Interviewer: The target is a GYD family protein: MATFIMLTRLIQGTKAPPKSTDKIRQQLAEQIGQNCPDVEWRSSFAVLGPYDFLDIFTAPGIDAAMRVATTVRASGYAHTEIWGASELHPIDAAVRTSDPLAE

The starting antibody Fv is: VH: QVQLVQSGAEVKKPGASVKVSCKASGYNLKNYSTHWVRQAPGQGLEWMGWIFLWTGMINYAQKVQGRVTMTADTSTSTAYMDLRSLRSDDTAVYYCARLDNNTGMDVWGQGTTVTVSS VL: DIVMTQTPLSLSVTPGQPASISCKSSQSLLFFEDIYSLYWYLQKPGQPPQLLIYEASNRFSGVPDRFSGSGSGTDFTLKISRVEAEDVGIYYCMQDLQSPYTFGQGTKVEIK

Computed backbone of the complex, before any changes:
């Protein structure tokens, strides 16, 4: 399972009424669940900036993540970008010592 | 064939709890939201909330918030509605319904009568 | 909460005659472009509700073409062009634009 980040901007602007926004999100989630049964939804955020939502999901590979993007775009409600993501780990002394490190 | 089959009628005293089951067949319960709607005797329909297992999202009507818990078990394909601290005005027929993403509540259970007698 | 108001609350119709039910919402049900979050359900005696019309004007699968929905904004109408005995029951409008989802009071349709 690989991690993906989906950034979504509603076509009717970033200021859609919260109530309409909830229905759009519910419909998109149901469409994704039907079309992309092998995807696992992890987190959802309303965000500041040029996008309305940031969602984190996992999928078996890029083809499954592309089905998510296609589902969102086919709805006509939103623009979306999907980024592949890998969790960052803190750089620690063990990582540095395994590079020609200590000596 | 898609269908929802609910548990049988219940008679409860005020202050008790009731847990109504809703078994789905012919579709994957995880992929559709399940809604709960009740109807008091001689009254109209009242929406209570929904659960969508795919995201884990739950939404309760404010009127029952704090007294209701909606859950589901994908291994048995069964959704549940647990209503606590029952009052006489909770006497109603309780329905579960599947929401189809483009049409609405297209499949309903047969209803479960809950009677709260004081 | 969005209040849904149906008129009339009761309707007695001679078989073969038309029937019309009005549903008014306390605020616009516009969801997106020309799509309204307005639905019609029929509850026949002793049965759970069944979906008739979705998004104000679309007939659900298997619903006879004598049923039609129309309207926009806050004003919606369900029409039955020729009422039949099997159409007896209580008709509800419902909105799902925002939580809590709300129903109208119901319109009881009887044959007389």
């Amino acid at each position: 399972m690989a991690t993906f980040i989906m950034l979504t901007r509603l076509i009717q602007g970033t200021k859609a009424p919260p109530k309409s926004t909830d229905k759009i999100r519910q419909q998109l989630a149901e469409q994704i669940g039907q079309n992309c049964p092998d995807v696992e939804w992890r987190s959802s955020f309303a965000v500041l900036g040029p996008y309305d939502f940031l969602d984190i999901f996992t999928a078996p590979g890029i083809d499954a993540a592309m089905r998510v993007a296609t589902t969102v775009r086919a709805s006509g409600y939103a623009h979306t970008e999907i980024w592949g993501a890998s969790e960052l780990h803190p750089i620690d002394a063990a990582v540095r010592t395994s590079d020609p490190l200590a000596e | 064939q898609v269908q929802l089959v609910q548990s049988g009628a219940e008679v409860k005293k005020p202050g008790a709890s009731v847990k109504v089951s809703c078994k789905a067949s012919g579709y994957n319960l995880k992929n559709y939201s399940t809604h709960w709607v009740r109807q008091a005797p001689g009254q109209g329909l009242e929406w209570m909330g929904w659960i969508f297992l795919w995201t884990g999202m739950i939404n309760y009507a404010q009127k029952v918030q704090g007294r209701v818990t909606m859950t589901a078990d994908t291994s048995t394909s069964t959704a549940y509605m647990d209503l606590r601290s029952l009052r006489s005005d909770d006497t109603a027929v309780y329905y579960c319904a599947r929401l189809d993403n483009n049409t609405g509540m297209d499949v309903w259970g047969q209803g479960t009568t809950v009677t709260v007698s004081s | 909460d969005i209040v849904m108001t149906q008129t009339p609350l009761s309707l007695s119709v001679t078989p073969g005659q038309p029937a019309s039910i009005s549903c008014k919402s306390s605020q616009s049900l516009l969801f997106f472009e020309d799509i309204y979050s307005l639905y019609w359900y029929l509850q026949k005696p002793g049965q759970p509700p069944q979906l008739l019309i979705y998004e104000a004007s679309n007939r659900f699968s298997g619903v006879p073409d004598r049923f039609s929905g129309s309207g926009s904004g806050t004003d919606f109408t369900l029409k039955i062009s020729r009422v039949e005995a099997e159409d007896v029951g209580i008709y509800y409008c419902m909105q799902d634009l925002q939580s809590p989802y709300t129903f109208g009071q119901g319109t009881k349709v009887e044959i007389k």

Designer: Every structure and binding outcome here is computed, not measured.

Interviewer: Numbering sequentially along each chain, the first round is light F31D. If built, would it beat the starting design at binding?

Designer: Probably not; it is predicted to fall short. Light Phe31, in CDR-L1, rests against target Lys23, Ile24, Gln27 and Tyr77. With aspartate, no reliable pose emerges, perhaps because a small charged group cannot cover that surface as a ring does. The start remains our template, the design each change is made on.

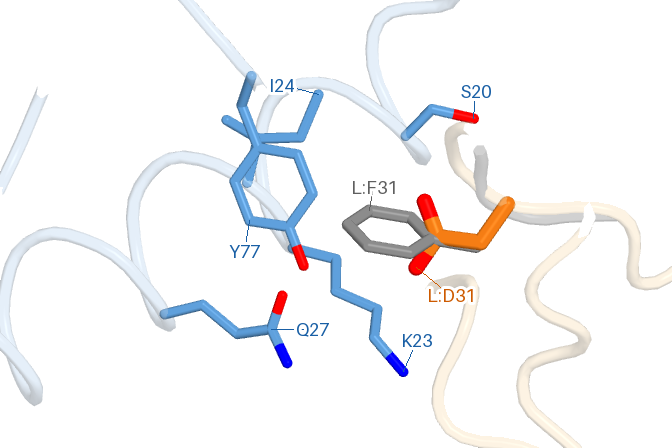
Light F31D is laid onto the earlier pose, with the old side chain gray, the new one orange, and target Lys23, Ile24, Gln27 and Tyr77 blue. Throughout, dashed lines are the polar contacts of just the one model drawn; the discussion ignores those that don't recur across predictions.

Interviewer: Which way does heavy M57K+L99R shift affinity?

Designer: Upward; predicted affinity rises. In CDR-H3, heavy Leu99 only grazes target Glu30, whereas arginine forms a salt bridge with it, despite coming near the positive target Lys23. Heavy position 57, in CDR-H2, has no stable contact before or after. The bridge is a plausible cause, but this round cannot separate the two changes. Both enter the template.

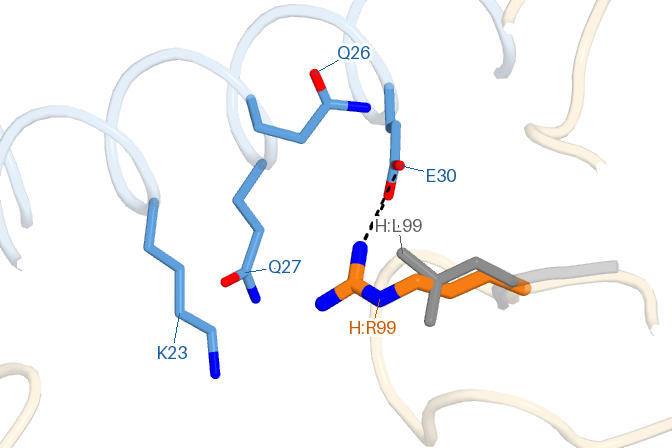
Heavy L99R is shown with target Lys23, Gln26, Gln27 and Glu30.

Interviewer: If we swap in light Y39P, does the binder hold on any differently?

Designer: Not really; the predicted hold is about the same. In the template, this CDR-L1 tyrosine only brushes target Lys23, and proline makes no lasting contact, so there seems little to lose. Tyrosine stays.

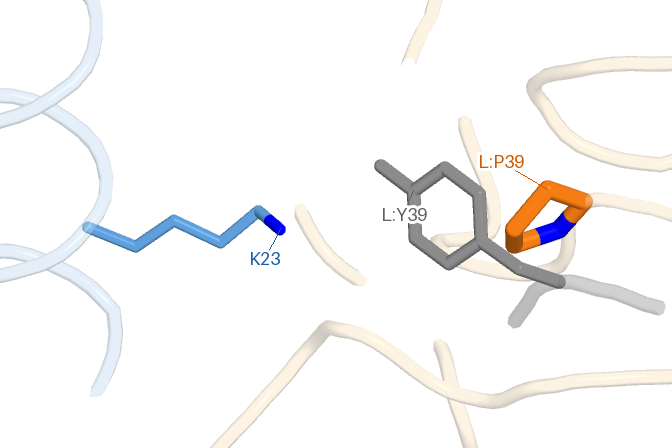
Light Y39P is shown with target Lys23.

Interviewer: Weaker or stronger with heavy F52S?

Designer: Much weaker, by prediction. Heavy Phe52, in CDR-H2, lies against Ala29 and Glu30 on a target helix. Serine leaves the complex without a convincing pose, which suggests that the ring's broad nonpolar face helps seat the binder. We keep phenylalanine.

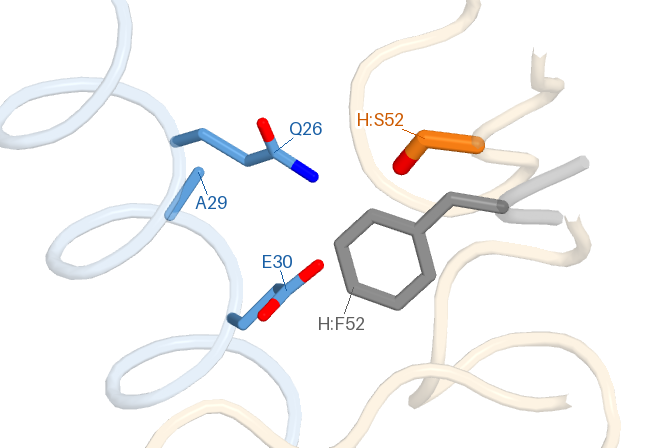
Heavy F52S appears beside target Gln26, Ala29 and Glu30.

Interviewer: Assuming light F31E were built, would it beat the template?

Designer: Probably not; it is expected to fall far short. The ring that meets target Lys23, Ile24, Gln27 and Tyr77 is gone, and again there is no dependable pose. Both acids fare poorly despite the nearby lysine, so packing apparently matters more here than opposite charge. The template stands.

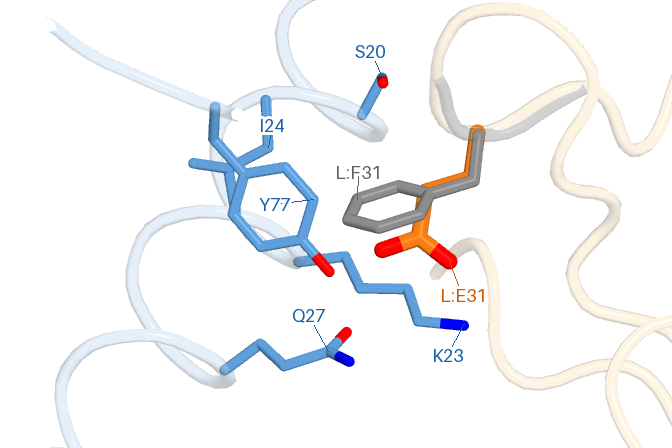
Light F31E is laid onto the earlier pose, near target Lys23, Ile24, Gln27 and Tyr77.

Interviewer: Predict the direction in which light F32N shifts affinity.

Designer: Downward; computed affinity drops sharply. Light Phe32, in CDR-L1, sits against Gly76 and Tyr77 in a target loop. With asparagine, the binder cannot be placed with confidence. A small polar amide is probably a poor substitute for a ring against that backbone and aromatic side chain, and phenylalanine stays.

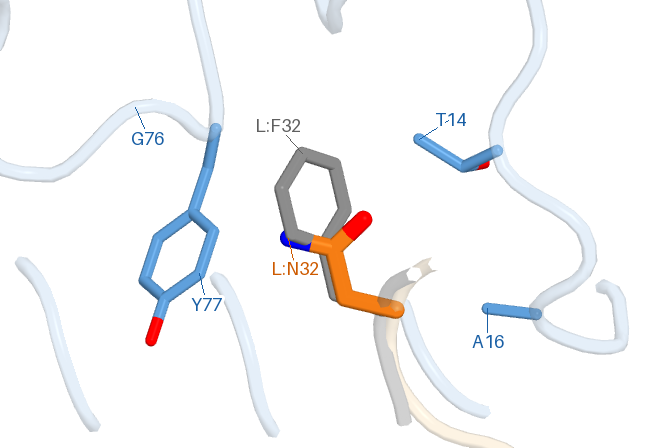
Light F32N is shown with target Thr14, Ala16, Gly76 and Tyr77.

Interviewer: Does swapping in light S37D alter the hold?

Designer: Yes, it is predicted to hold on better. This CDR-L1 serine hydrogen-bonds to target Lys23, and aspartate makes that a salt bridge, plausibly a better match for the lysine's charge.

Elsewhere, heavy Asn31 gains a hydrogen bond to the backbone of target Gly33, heavy Asp100 gains one to target Gln34, and light Leu30 meets target Ala16. Target Lys23 is no longer close to heavy Arg99 but loses its bridge with light Asp96, and heavy Ser33 loses its bond to target Glu30. The benefit may therefore not be purely local. The change joins the template.

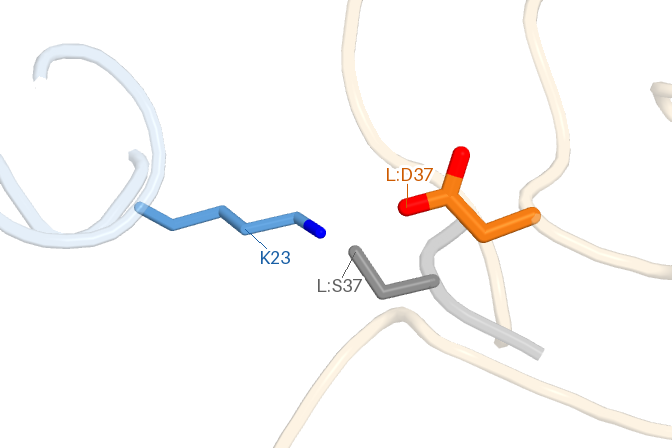
Light S37D appears beside target Lys23.

Interviewer: Weaker or stronger: the binder with heavy W54F?

Designer: Stronger, as modelled. The CDR-H2 tryptophan touches target Ala29, Ile32, Gly33 and Trp41. Phenylalanine trades Ala29 for Val39, and the smaller ring may fit this hydrophobic patch more neatly. Heavy Lys30 also gains a salt bridge to target Glu40, and light Asp96 regains its bridge to target Lys23. However, heavy Arg99 nears that lysine again, and light Phe32 leaves target Gly13. We carry the change forward.

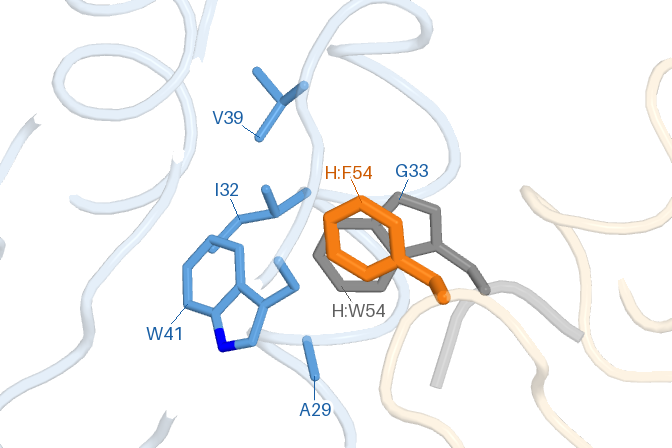
Heavy W54F is shown among target Ala29, Ile32, Gly33, Val39 and Trp41.

Interviewer: Would heavy F54R, if built, bind better than the template?

Designer: Probably not; the prediction is far worse. Phenylalanine nestles among target Ile32, Gly33, Val39 and Trp41, while arginine yields no trustworthy pose. Burying a charge among those nonpolar residues is likely costly, and phenylalanine stays.

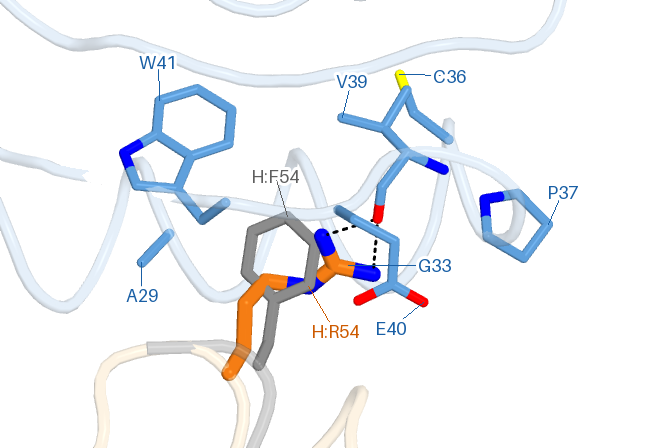
Heavy F54R appears with target Gly33, Val39, Glu40 and Trp41.

Interviewer: Which way does heavy Y32E move affinity?

Designer: Steeply downward, by prediction. Heavy Tyr32, in CDR-H1, leans on target Gln34, which glutamate hardly reaches. Three other links go: heavy Lys30 to target Glu40, heavy Asn31 to target Gly33, and heavy Asp100 to target Gln34. Light Phe32 picks up target Gly13 and Pro18, evidently without compensating. The tyrosine may brace the surrounding polar contacts, and we retain it.

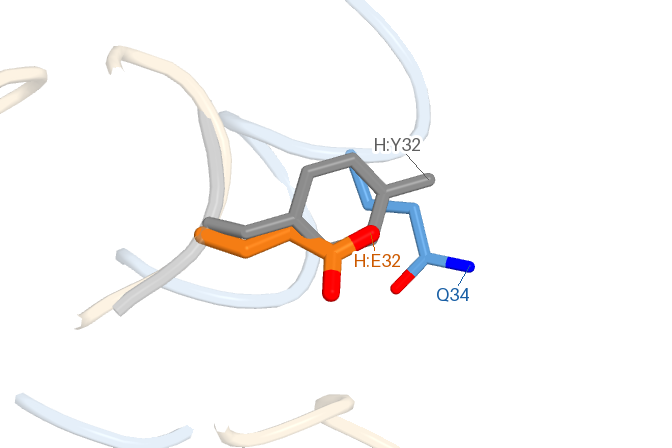
Heavy Y32E is shown with target Gln34.

Interviewer: If we swap in light D37E, is the grip any different?

Designer: Not really; it is computed to be much as before. Aspartate forms a salt bridge with target Lys23, while the longer glutamate simply lies against it. Perhaps a nearby negative charge matters more than exact bridge geometry. The template keeps aspartate.

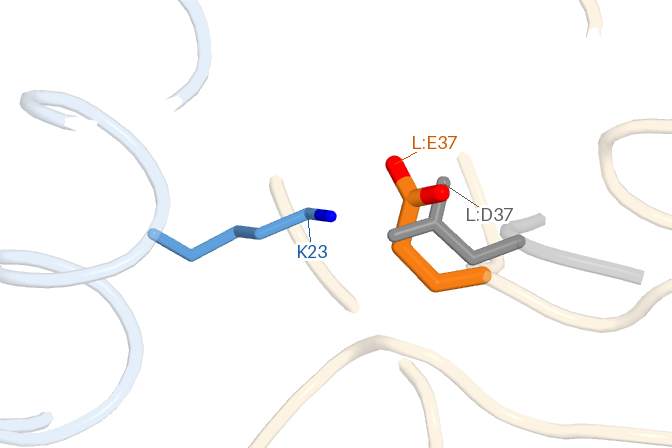
Light D37E appears beside target Lys23.

Interviewer: Weaker or stronger with heavy F52R?

Designer: Weaker, the prediction says. Arginine keeps the contact with target Ala29 and replaces the ring's packing against target Glu30 with a salt bridge, while light Phe32 adds target Gly13. A new bridge need not be a net gain: it may not repay the lost ring and the cost of stripping water from the charges. Phenylalanine stays.

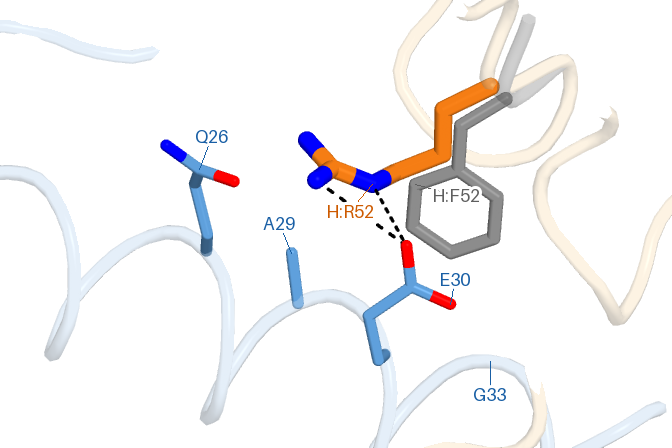
Heavy F52R is shown with target Gln26, Ala29, Glu30 and Gly33.

Interviewer: Assuming heavy F54Y were built, would it beat the template?

Designer: Probably not; its modelled binding falls short. Tyrosine still meets target Ile32, Gly33 and Trp41, and adds a hydrogen bond to the backbone of target Cys36, while light Phe32 gains target Gly13. But contact with target Val39 disappears, as does the bridge from heavy Lys30 to target Glu40. The hydroxyl may pull the ring from its best seat. The template is unchanged.

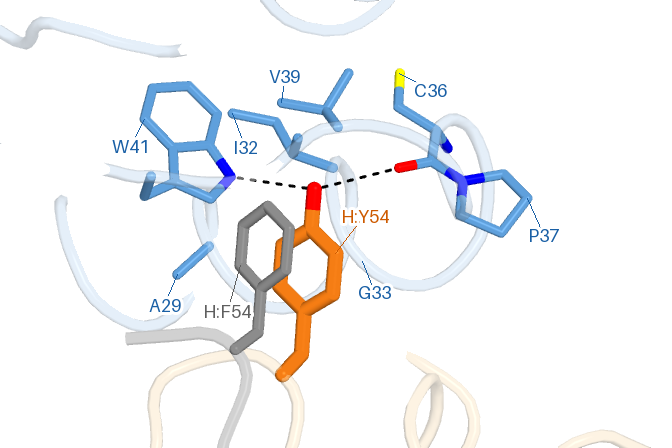
Heavy F54Y appears among target Ile32, Gly33, Cys36, Val39 and Trp41.

Interviewer: Predict how heavy F52W shifts affinity.

Designer: Downward; a large drop is expected. Tryptophan touches target Ala29 and Glu30 just as phenylalanine does, and light Phe32 gains target Gly13. Yet heavy Trp50 loses target Gln26, heavy Phe54 loses target Val39, and heavy Asp100 loses its bond to target Gln34. The extra bulk seems to unsettle other contacts, and we keep phenylalanine.

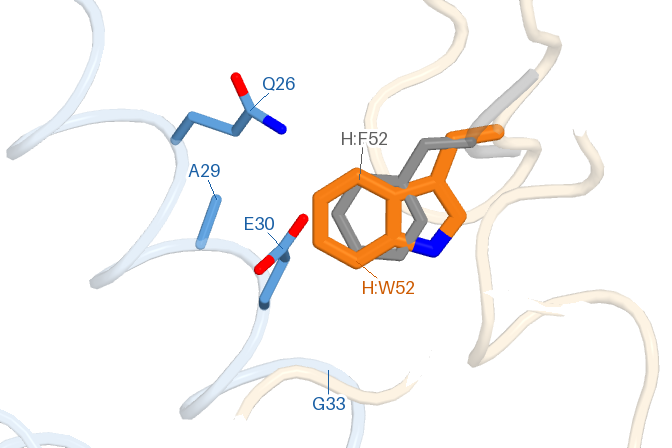
Heavy F52W is shown with target Gln26, Ala29, Glu30 and Gly33.

Interviewer: With heavy N101A swapped in, does the binder hold on differently?

Designer: Yes, the predicted hold improves. This CDR-H3 asparagine contacts target Glu30, Gln31 and Gln34, with a backbone hydrogen bond to Gln34. Alanine keeps that bond and the packing against Glu30 and Gln31, and adds a backbone bond to target Gln27. A smaller side chain may let the loop settle against the helix.

Heavy Arg99 also bonds to target Gln27, and light Phe32 reaches target Gly13, although heavy Lys30 loses its bridge to target Glu40 and heavy Lys57 approaches the positive target Arg25. Alanine enters the template.

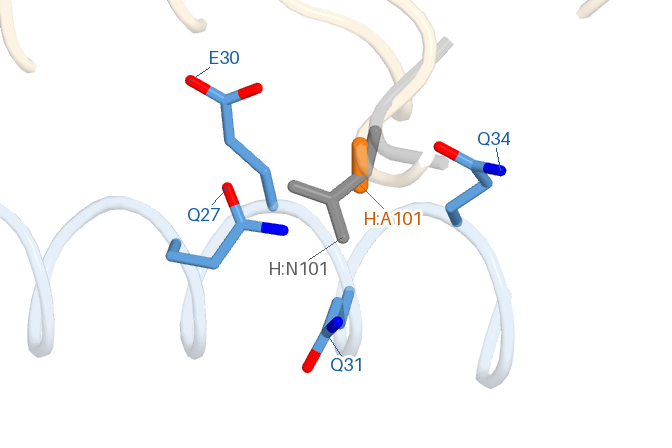
Heavy N101A appears with target Gln27, Glu30, Gln31 and Gln34.

Interviewer: Weaker or stronger: the binder with heavy K57S?

Designer: Neither, as predicted. Serine removes the like charge near target Arg25 and makes no persistent contact, so that repulsion seems to cost little. The lysine looks dispensable, which hints that heavy L99R drove the earlier paired gain. The template keeps lysine.

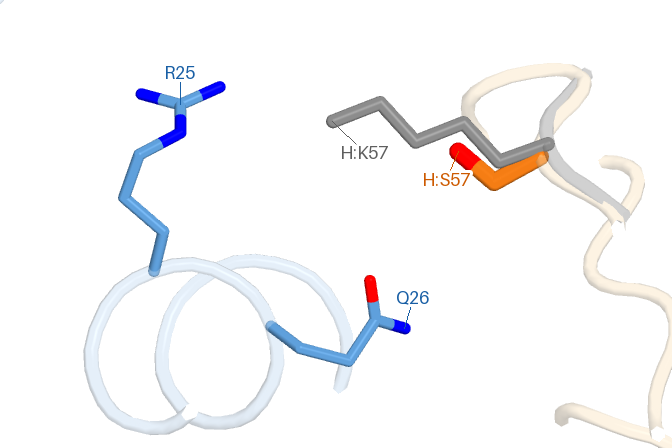
Heavy K57S is shown with target Arg25 and Gln26.

Interviewer: Would light D96N, if built, outdo the template?

Designer: Probably not; they are predicted to be even. In CDR-L3, asparagine gives up the salt bridge to target Lys23 but preserves the backbone hydrogen bond to it. Heavy Ser33 also loses its bond to target Glu30. Neither lost contact appears essential here, though aspartate stays.

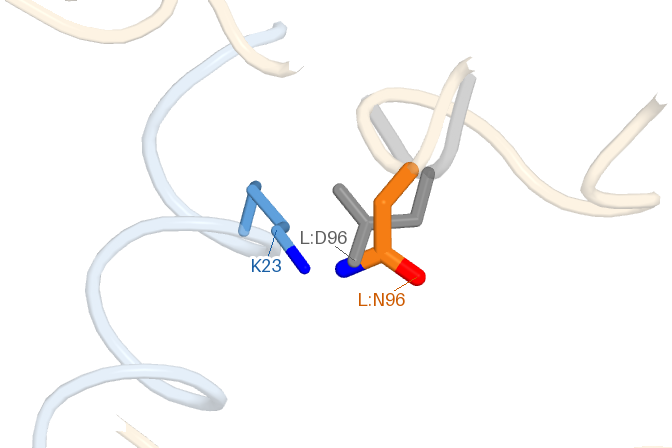
Light D96N appears beside target Lys23.

Interviewer: In which direction does light L30V shift affinity?

Designer: Neither; computed affinity is about the same. The CDR-L1 leucine touches target Lys15, while valine touches the neighboring Ala16, apparently an even exchange along that loop. We keep leucine.

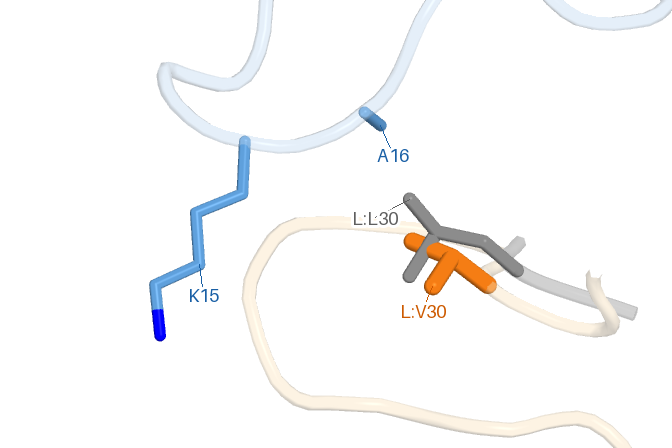
Light L30V is shown with target Lys15 and Ala16.

Interviewer: Which design comes out best overall?

Designer: The one carrying heavy W54F+M57K+L99R+N101A and light S37D. It is predicted to bind far better than the start, with a confidently modelled interface.

Its sequence is: VH: QVQLVQSGAEVKKPGASVKVSCKASGYNLKNYSTHWVRQAPGQGLEWMGWIFLFTGKINYAQKVQGRVTMTADTSTSTAYMDLRSLRSDDTAVYYCARRDANTGMDVWGQGTTVTVSS VL: DIVMTQTPLSLSVTPGQPASISCKSSQSLLFFEDIYDLYWYLQKPGQPPQLLIYEASNRFSGVPDRFSGSGSGTDFTLKISRVEAEDVGIYYCMQDLQSPYTFGQGTKVEIK

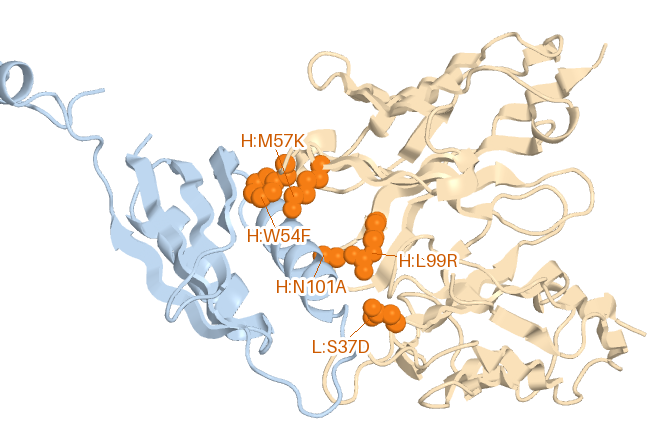
The whole final complex is shown with the target pale blue, the binder pale orange, and side chains that differ from the start as orange spheres.

Interviewer: What does this target want from a binder?

Designer: The predictions favor well-fitted aromatic rings. On the heavy chain, that means Phe52 against target Ala29 and Glu30, Phe54 against target Ile32, Gly33, Val39 and Trp41, and Tyr32 against target Gln34. On the light chain, Phe31 and Phe32 cover the area around target Tyr77.

They also favor a small residue at heavy 101, where the backbone does the hydrogen bonding, and probably arginine at heavy 99 facing target Glu30, though that change never appears alone. Either acid suits light 37, near target Lys23, although its salt bridge is not among the final design's contacts. Heavy 57 and light 30, 39 and 96 tolerate the alternatives tried.

The predictions argue against replacing those rings with charged or small polar side chains, even where a salt bridge is available. Nor are aromatics interchangeable: phenylalanine is favored over tryptophan at heavy 52, and over both tryptophan and tyrosine at heavy 54.